Q: What chemical problem does this site pose for an antibody?

A: The target, a GIY-YIG domain-containing protein from the Bacteroidota/Chlorobiota group, mixes aromatic and aliphatic side chains with acidic ones. A binder has to cover the greasy parts without stranding the charges away from water. All structures and outcomes here come from computation and may not reflect real binding.

Q: These are the sequences, numbered sequentially along each chain, with HC and LC marking the binder's heavy and light chains.

Target: MPKLTSYSVYMLSNVHRSVFYVGVTSDLMRRIWQHKSGEGGKFTSSYKCHLLLYYEAYAHISRAIEREKNLKNWHREWKINLIKQENPEMKDLAADWYN

Starting Fv: VH: QVQLVQSGAEVKKPGSSVKVSCKASGGSSSAYMDGWVRQAPGQGLEWVGSVLEFLGIINYARKFQGRVTITADKSSNIAYMELTSLRFEDTAVYYCARTEFNDGEVISPLRYFYFDVWGQGTTVTVSS VL: QSALTQPPSASGSPGQSVTISCTGTYNDPGSRFYVSWYQQHAGKVPKLMIFENNKRPSGVPDRFSGSKSGNTASLTVSGLQAEDEADYYCSSRKGYSLKLVFGGGTKLTVL

Here is the predicted structure of the unmutated complex.
Amino acid sequence: MPKLTSYSVYMLSNVHRSVFYVGVTSDLMRRIWQHKSGEGGKFTSSYKCHLLLYYEAYAHISRAIEREKNLKNWHREWKINLIKQENPEMKDLAADWYN
Amino acid sequence: QVQLVQSGAEVKKPGSSVKVSCKASGGSSSAYMDGWVRQAPGQGLEWVGSVLEFLGIINYARKFQGRVTITADKSSNIAYMELTSLRFEDTAVYYCARTEFNDGEVISPLRYFYFDVWGQGTTVTVSS
Amino acid sequence: QSALTQPPSASGSPGQSVTISCTGTYNDPGSRFYVSWYQQHAGKVPKLMIFENNKRPSGVPDRFSGSKSGNTASLTVSGLQAEDEADYYCSSRKGYSLKLVFGGGTKLTVL
């Protein structure tokens, strides 16, 4: 199946919701699997950031990159507030993606 | 804007399978979600499954898990729903439906769970 | 097990207003729960009337309005006309999953 061209900005956390990671990808499902498998990169592997708490989608990569840079610079509390607007229980949104 | 045109009516025996097609034509061809909904005679609408196109994730209603397969041929712009091990209660009109995505605006993934375009429906009758 | 509960029927006289409810069990207090509404005349294809709780697609008359308070969404049909006689279904995402559910439907009769 040809993939719909889209770019996702996403936030991960560890199980304690104490460490956050912001990323951007053209293939969210594959990228989250890489993070959950410990193959997503040094930061998320070291800090066990495997829970998907938030994501957005964009048609244009430049807008996704700009958003990712912006969110990376946000204070922790601002990230939590954004997550809680649509995920107030801070659940893993990808919990049933790979079953 | 986009039109969804489905394959014709089918009469099937219990235990067999049916594969319904849905061809998208016209309009902007970007889709957020493509879904399948059925309606048994005199009954309500029942979600069968969907492809969340922006993620490439396929989800099925629990009741159909293991008997339904949704596929697509993007080169021809045709989607398929196959239901196996047919039972008398699978007699229904099967609709394909779509949520369109038309520009580069930010998508909140929790907002777009509605179908704005519907196919004409395909009647599947399971009888002996 | 529909997660969305609708009354099985509703009725009103021409010119009156009728409100159809849709109550979910998978909403939590802080979740955004976006509801859509579909109209289906007998023997016809469903038509989207309301999306994202209260938005109307182009071509849907403004006498159809939607609202949501807590876990209950409402479709209000004002200035009721004979052509509004149809089945009405609510639909939403099932909790935090990527699955959908439909309500059981409400048959609206215009008296």
């Amino acid at each position: 199946m040809p993939k719909l061209t889209s770019y996702s900005v996403y936030m991960l956390s560890n199980v304690h919701r104490s460490v956050f990671y912001v990323g951007v990808t053209s293939d969210l499902m594959r990228r989250i699997w890489q993070h959950k498998s410990g193959e997503g990169g040094k930061f998320t592997s070291s800090y066990k950031c495997h829970l998907l708490l938030y994501y957005e989608a964009y048609a244009h990569i430049s807008r996704a990159i700009e958003r990712e840079k912006n969110l990376k610079n946000w204070h922790r509390e601002w990230k939590i507030n954004l997550i809680k607007q649509e995920n107030p229980e801070m659940k893993d949104l990808a919990a049933d993606w790979y079953n | 804007q986009v039109q969804l045109v489905q394959s014709g009516a089918e009469v099937k025996k219990p235990g067999s399978s049916v594969k319904v097609s849905c061809k998208a034509s016209g309009g902007s061809s970007s889709a957020y979600m493509d879904g399948w909904v059925r309606q048994a005679p005199g009954q309500g609408l029942e979600w069968v499954g969907s492809v969340l196109e922006f993620l490439g994730i396929i989800n099925y209603a629990r009741k159909f898990q293991g008997r339904v397969t949704i596929t697509a041929d993007k080169s021809s712009n045709i989607a398929y729903m196959e239901l196996t091990s047919l039972r008398f209660e699978d007699t229904a009109v099967y609709y394909c439906a779509r949520t369109e995505f038309n520009d580069g605006e930010v998508i909140s993934p929790l907002r777009y769970f509605y179908f704005d375009v519907w196919g004409q429906g395909t009647t599947v009758t399971v009888s002996s | 097990q529909s997660a969305l509960t609708q009354p099985p029927s509703a009725s009103g006289s021409p010119g009156q207003s009728v409100t159809i409810s849709c109550t979910g069990t998978y909403n939590d207090p802080g979740s955004r729960f976006y509801v859509s509404w579909y109209q289906q005349h007998a023997g016809k294809v469903p038509k989207l009337m309301i999306f994202e709780n209260n938005k109307r697609p182009s071509g849907v008359p403004d006498r159809f309005s939607g609202s949501k308070s807590g876990n209950t969404a409402s479709l209000t049909v004002s200035g009721l006309q004979a052509e509004d006689e149809a089945d009405y279904y609510c639909s939403s995402r099932k909790g935090y999953s990527l699955k959908l559910v439909f309500g059981g439907g409400t048959k609206l009769t215009v008296l």

What is the binding outcome of HC S108Y?

A: No meaningful shift is predicted. In CDR-H3, serine hydrogen-bonds to target E86, whereas tyrosine rests against target E56. The trade seems even, and the starting design remains the running best.

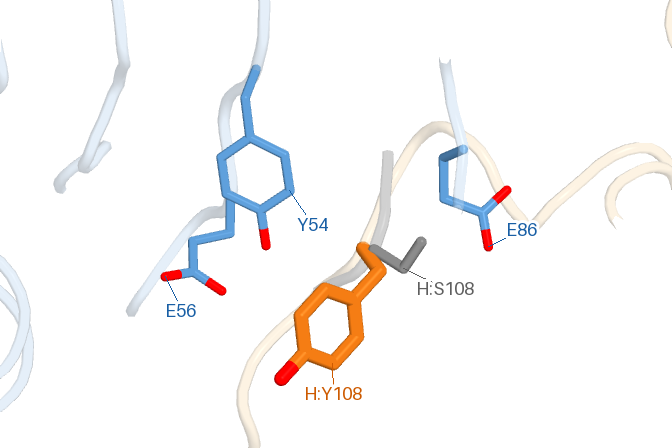
HC S108Y near target Y54, E56 and E86, with the old side chain gray, the new one orange and target residues blue. Throughout, dashed lines are the polar contacts of just the one model drawn; only those that persist from model to model count as bonds in the text.

Q: Identify the impact of LC L98Q on binding strength.

A: Predicted strength is essentially unaffected. The CDR-L3 leucine lies against target W97, while the more polar glutamine only grazes target L93 and W97. The replacement is not kept.

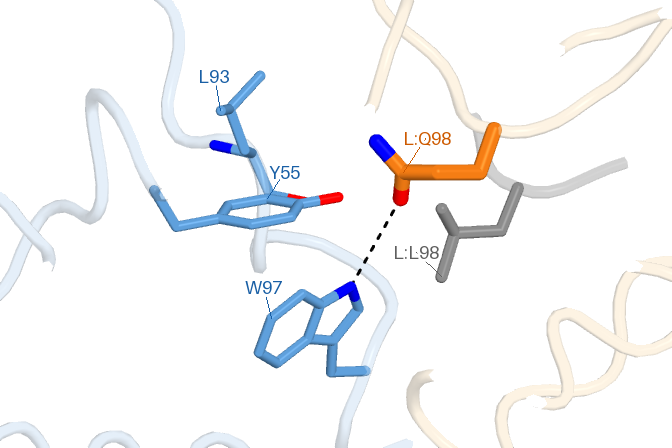
LC L98Q beside target Y55, L93 and W97.

Q: Does HC Y32L make a better binder than the running best?

A: Yes, by prediction, and it is carried forward. The CDR-H1 tyrosine has no lasting target contact, and leucine merely brushes target L4. Elsewhere, HC P109 gains contact with target L93, and HC R111 with target E86, so the benefit may come indirectly, through how CDR-H3 settles.

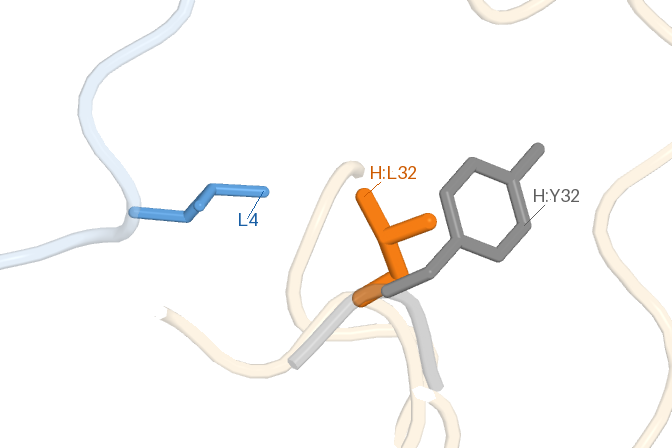
HC Y32L near target L4.

Q: Would the HC P109K variant lose grip on the target?

A: Yes, its modelled grip loosens, so proline stays. This CDR-H3 ring nestles against target Y55 and L93, while lysine gives up both and only skims target E86. A flexible, charged chain probably suits that hydrophobic patch poorly.

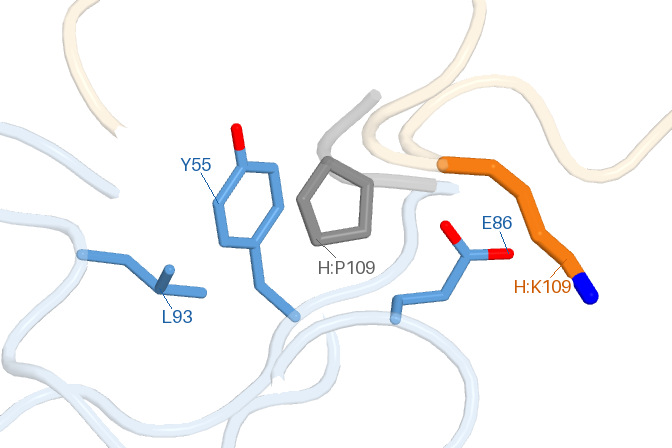
HC P109K with target Y55, E86 and L93.

Q: Is this binder improved by HC V106Y?

A: It appears not; predicted binding worsens, and valine stays. In CDR-H3 it sits against target E56 and Y58. Tyrosine cannot be placed reliably, so crowding by its ring is only a guess.

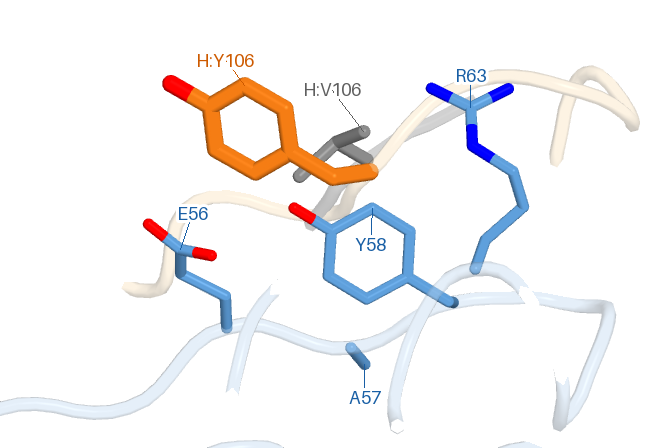
HC V106Y with target E56, A57, Y58 and R63.

Q: With HC Y32L now present, is the LC L98Q variant stronger or weaker than the running best?

A: Stronger, as modelled, and it is kept. Leucine here hardly reaches target W97, and glutamine lightly touches target L93, D96 and W97, while HC R111 loses contact with target E86. An amide may suit the acidic neighbor once leucine has little packing to offer, though such faint contacts explain little.

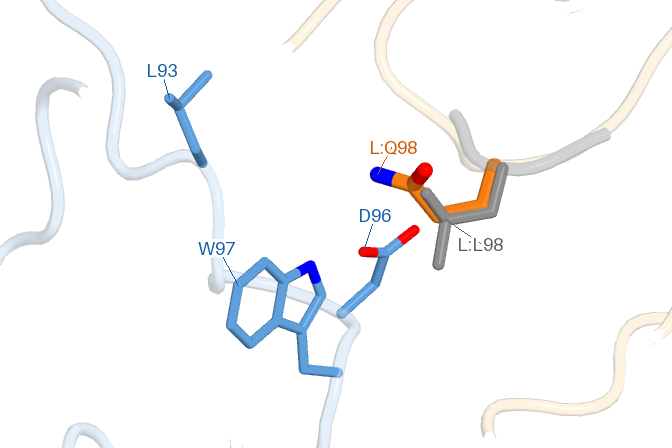
LC L98Q beside target L93, D96 and W97.

Q: What is the binding outcome of HC V106L?

A: A predicted reduction, so it is dropped. Leucine meets target E56 and Y58 just as valine does, but the backbone hydrogen bond from HC G104 to target R63 disappears, as does HC P109's contact with target Y54. The longer side chain may displace the loop.

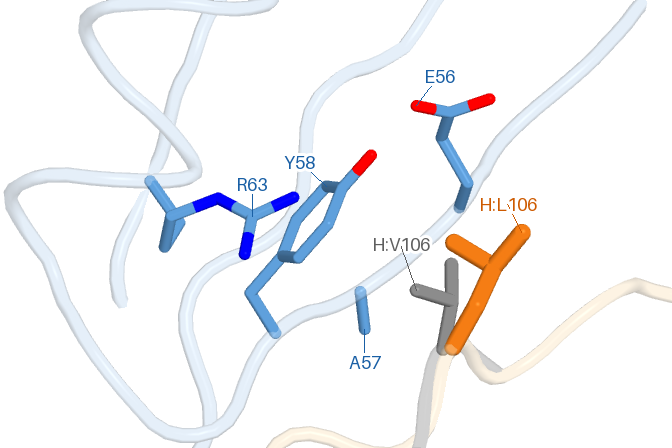
HC V106L with target E56, A57, Y58 and R63.

Q: Identify the impact of HC S108Y on the present running best.

A: Predicted strength increases greatly, and it is carried forward. Tyrosine again swaps serine's hydrogen bond to target E86 for packing against target E56. This time LC Y34 gains a hydrogen bond to target E86, while HC L110's backbone loses one. The same replacement was neutral before HC Y32L+LC L98Q, so its value seems to depend on its surroundings.

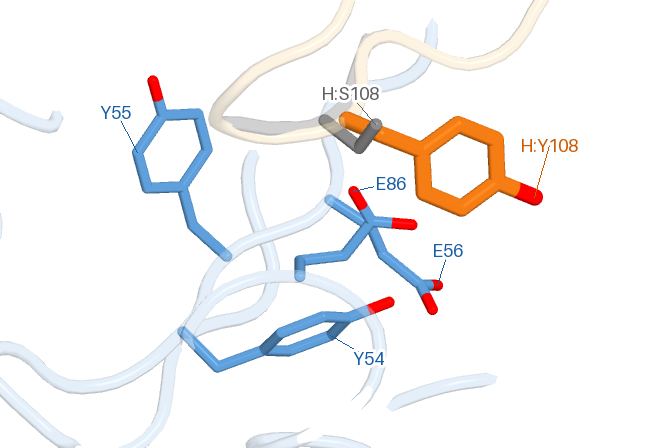
HC S108Y with target Y54, Y55, E56 and E86.

Q: Does HC E53T make a better binder than the running best?

A: No, they are predicted to be on par, and glutamate stays. In CDR-H2, threonine loses the contact with target P2 but retains the main-chain hydrogen bond with target L4, which needs no particular side chain. HC V51 and I58 now reach target M1, and HC A72 reaches target P2, perhaps compensating.

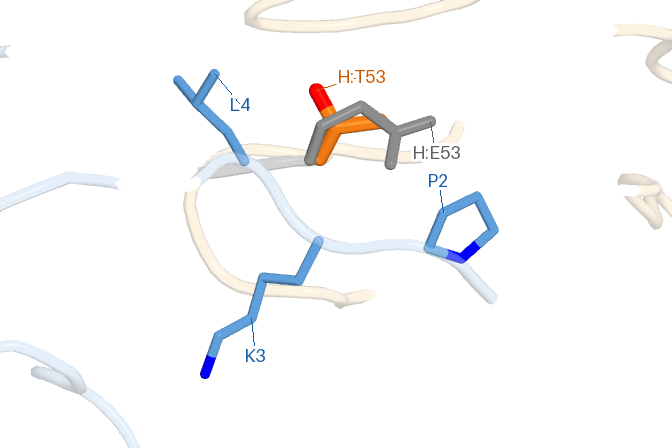
HC E53T near target P2, K3 and L4.

Q: Would the HC V106P variant lose grip on the target?

A: Yes, its computed grip loosens, and it is set aside. Proline keeps target Y58 but loses target E56, and HC G104's bond to target R63 breaks again. HC E53 gains contact with target M1, and LC D28 a salt bridge with target K91, without making up the loss. Valine's compact, branched shape may support this loop better than any of these alternatives.

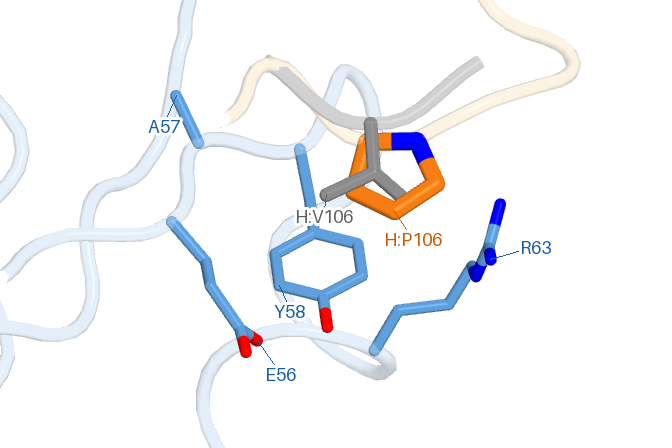
HC V106P with target E56, A57, Y58 and R63.

Q: Is this binder improved by HC I57V?

A: It appears not; predicted binding worsens sharply, so isoleucine stays. This CDR-H2 residue spans target M29 and W97, whereas valine, a carbon shorter, reaches only target M29. HC F54 also leaves target L28, and HC P109 leaves target Y54 and E86, although LC Y96 gains contact with target N87. Reaching the tryptophan may help seat the whole interface.

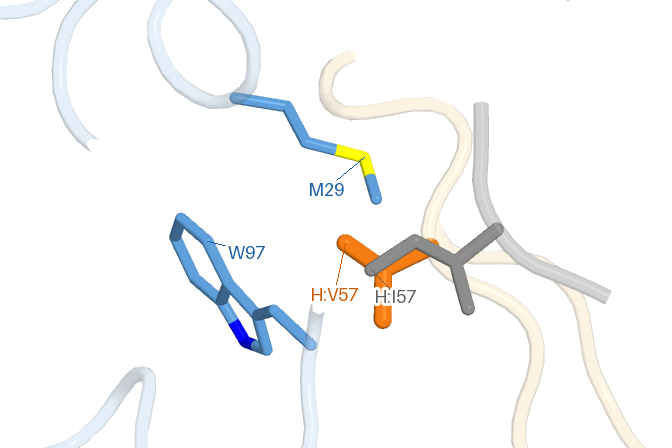
HC I57V against target M29 and W97.

Q: Is the LC Q98W variant stronger or weaker than the running best?

A: Much weaker, by prediction, and glutamine stays. Tryptophan replaces light touches on target L93, D96 and W97 with packing against target Y55 and W97. Yet HC F54 and P109 lose the same contacts as with HC I57V, and LC Y96 gains the same one. The bulky ring may wedge the heavy chain out of position.

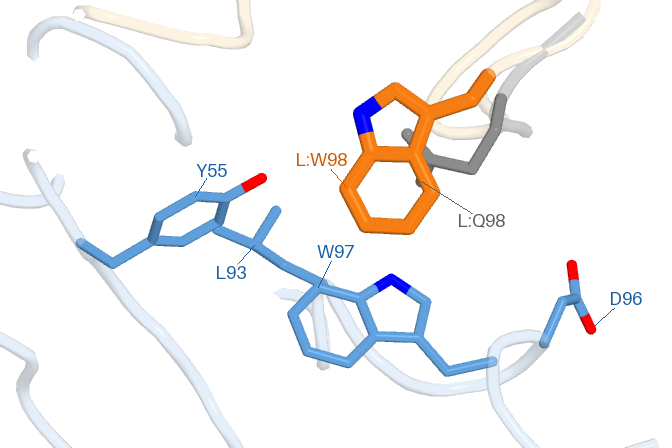
LC Q98W with target Y55, L93, D96 and W97.

Q: What is the binding outcome of HC L110S?

A: A predicted improvement, which is carried forward. The CDR-H3 leucine leans on target L93, while serine hydrogen-bonds to target E86 through both backbone and hydroxyl. HC R111 regains contact with target E86, and LC Q98 hydrogen-bonds to target D96, though HC P109 loses target Y54. A smaller residue may fit better beside the carboxylate.

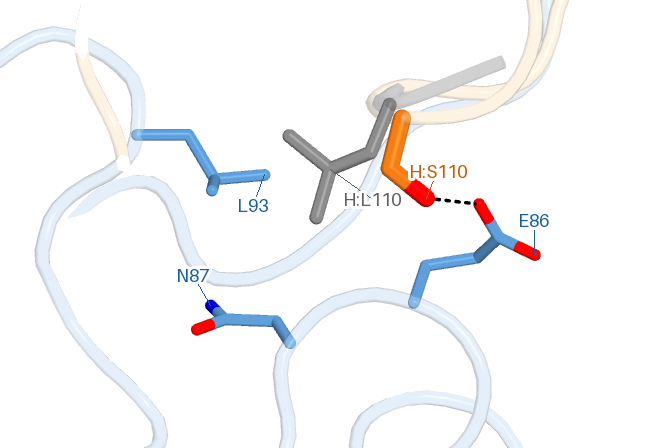
HC L110S with target E86, N87 and L93.

Q: Identify the impact of HC S110G on binding strength.

A: Predicted strength is about unchanged, and serine stays. Glycine makes no persistent target contact, HC R111 loses its packing against target E86, and LC Y96 lets go of target E89, while HC P109 recovers target Y54. Since serine's hydrogen bonds seem dispensable, its earlier gain may owe more to removing leucine's bulk.

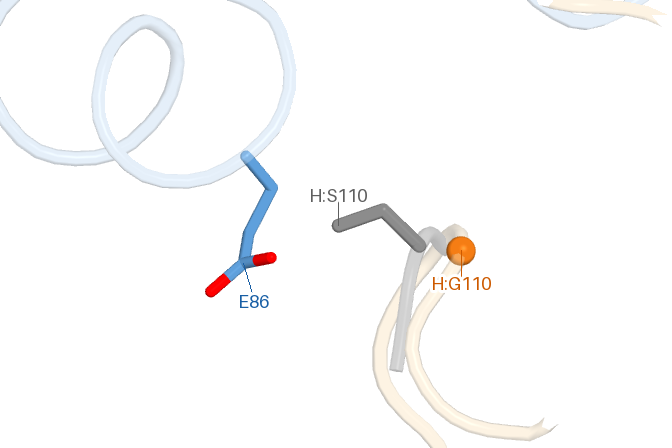
HC S110G near target E86.

Q: Does HC E105W make a better binder than the running best?

A: No, they are modelled as on par, and glutamate stays. Either side chain at this CDR-H3 position only grazes target A57 and R63, suggesting that it is largely exposed. New contacts of HC L55 with target L28, and of HC P109 with target Y54, bring no clear gain.

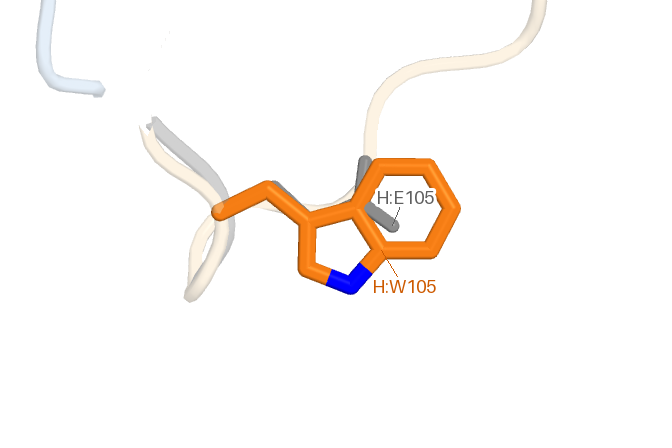
HC E105W, with no target residue close enough to be drawn.

Q: Would the HC Y108K variant lose grip on the target?

A: Yes, its predicted grip loosens, so tyrosine stays. Both residues lie against target E56 and E86, but with lysine HC R111 loses its packing and salt bridge with target E86, and LC Y96 its hydrogen bond to target N87. The added positive charge may compete with the arginine, or the ring may be needed to brace the loop.

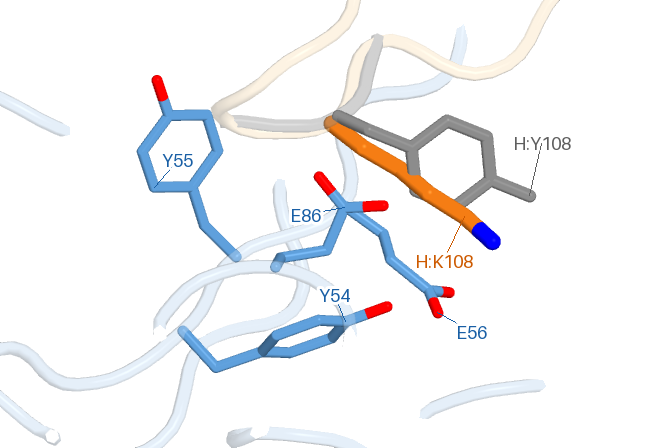
HC Y108K with target Y54, Y55, E56 and E86.

Q: Which design is best overall?

A: The one carrying HC Y32L+S108Y+L110S and LC L98Q. It is predicted to bind far better than the start, with a confidently modelled interface.

Final Fv: VH: QVQLVQSGAEVKKPGSSVKVSCKASGGSSSALMDGWVRQAPGQGLEWVGSVLEFLGIINYARKFQGRVTITADKSSNIAYMELTSLRFEDTAVYYCARTEFNDGEVIYPSRYFYFDVWGQGTTVTVSS VL: QSALTQPPSASGSPGQSVTISCTGTYNDPGSRFYVSWYQQHAGKVPKLMIFENNKRPSGVPDRFSGSKSGNTASLTVSGLQAEDEADYYCSSRKGYSQKLVFGGGTKLTVL

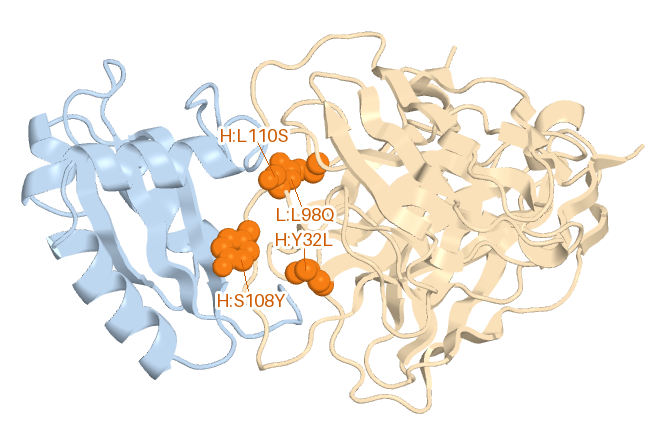
The final complex, with the target pale blue, the binder pale orange and side chains differing from the start as orange spheres.

Q: What does this target want from a binder?

A: The predictions favor hydrophobic side chains of the right shape: isoleucine at HC 57 to reach target M29 and W97, valine at HC 106 against target E56 and Y58, and proline at HC 109 against target Y55 and L93. The backbones of HC G104 and I107 hold CDR-H3 to target R63 and A57.

Around target E86, they favor tyrosine at HC 108 and a small residue at HC 110, with HC R111 and LC Y34 as polar partners. LC Y96 covers the loop around target N87 and E89, and glutamine at LC 98 bonds to target D96. Leucine at HC 32 seems to help indirectly, and the gains at HC 108 and LC 98 appear only in designs that carry it. HC 53 and 105 tolerate the replacements tried.

The predictions argue against shortening HC I57, enlarging HC V106 or making it proline, placing tryptophan at LC 98, and putting lysine at HC 108 or 109, despite the acidic residues nearby.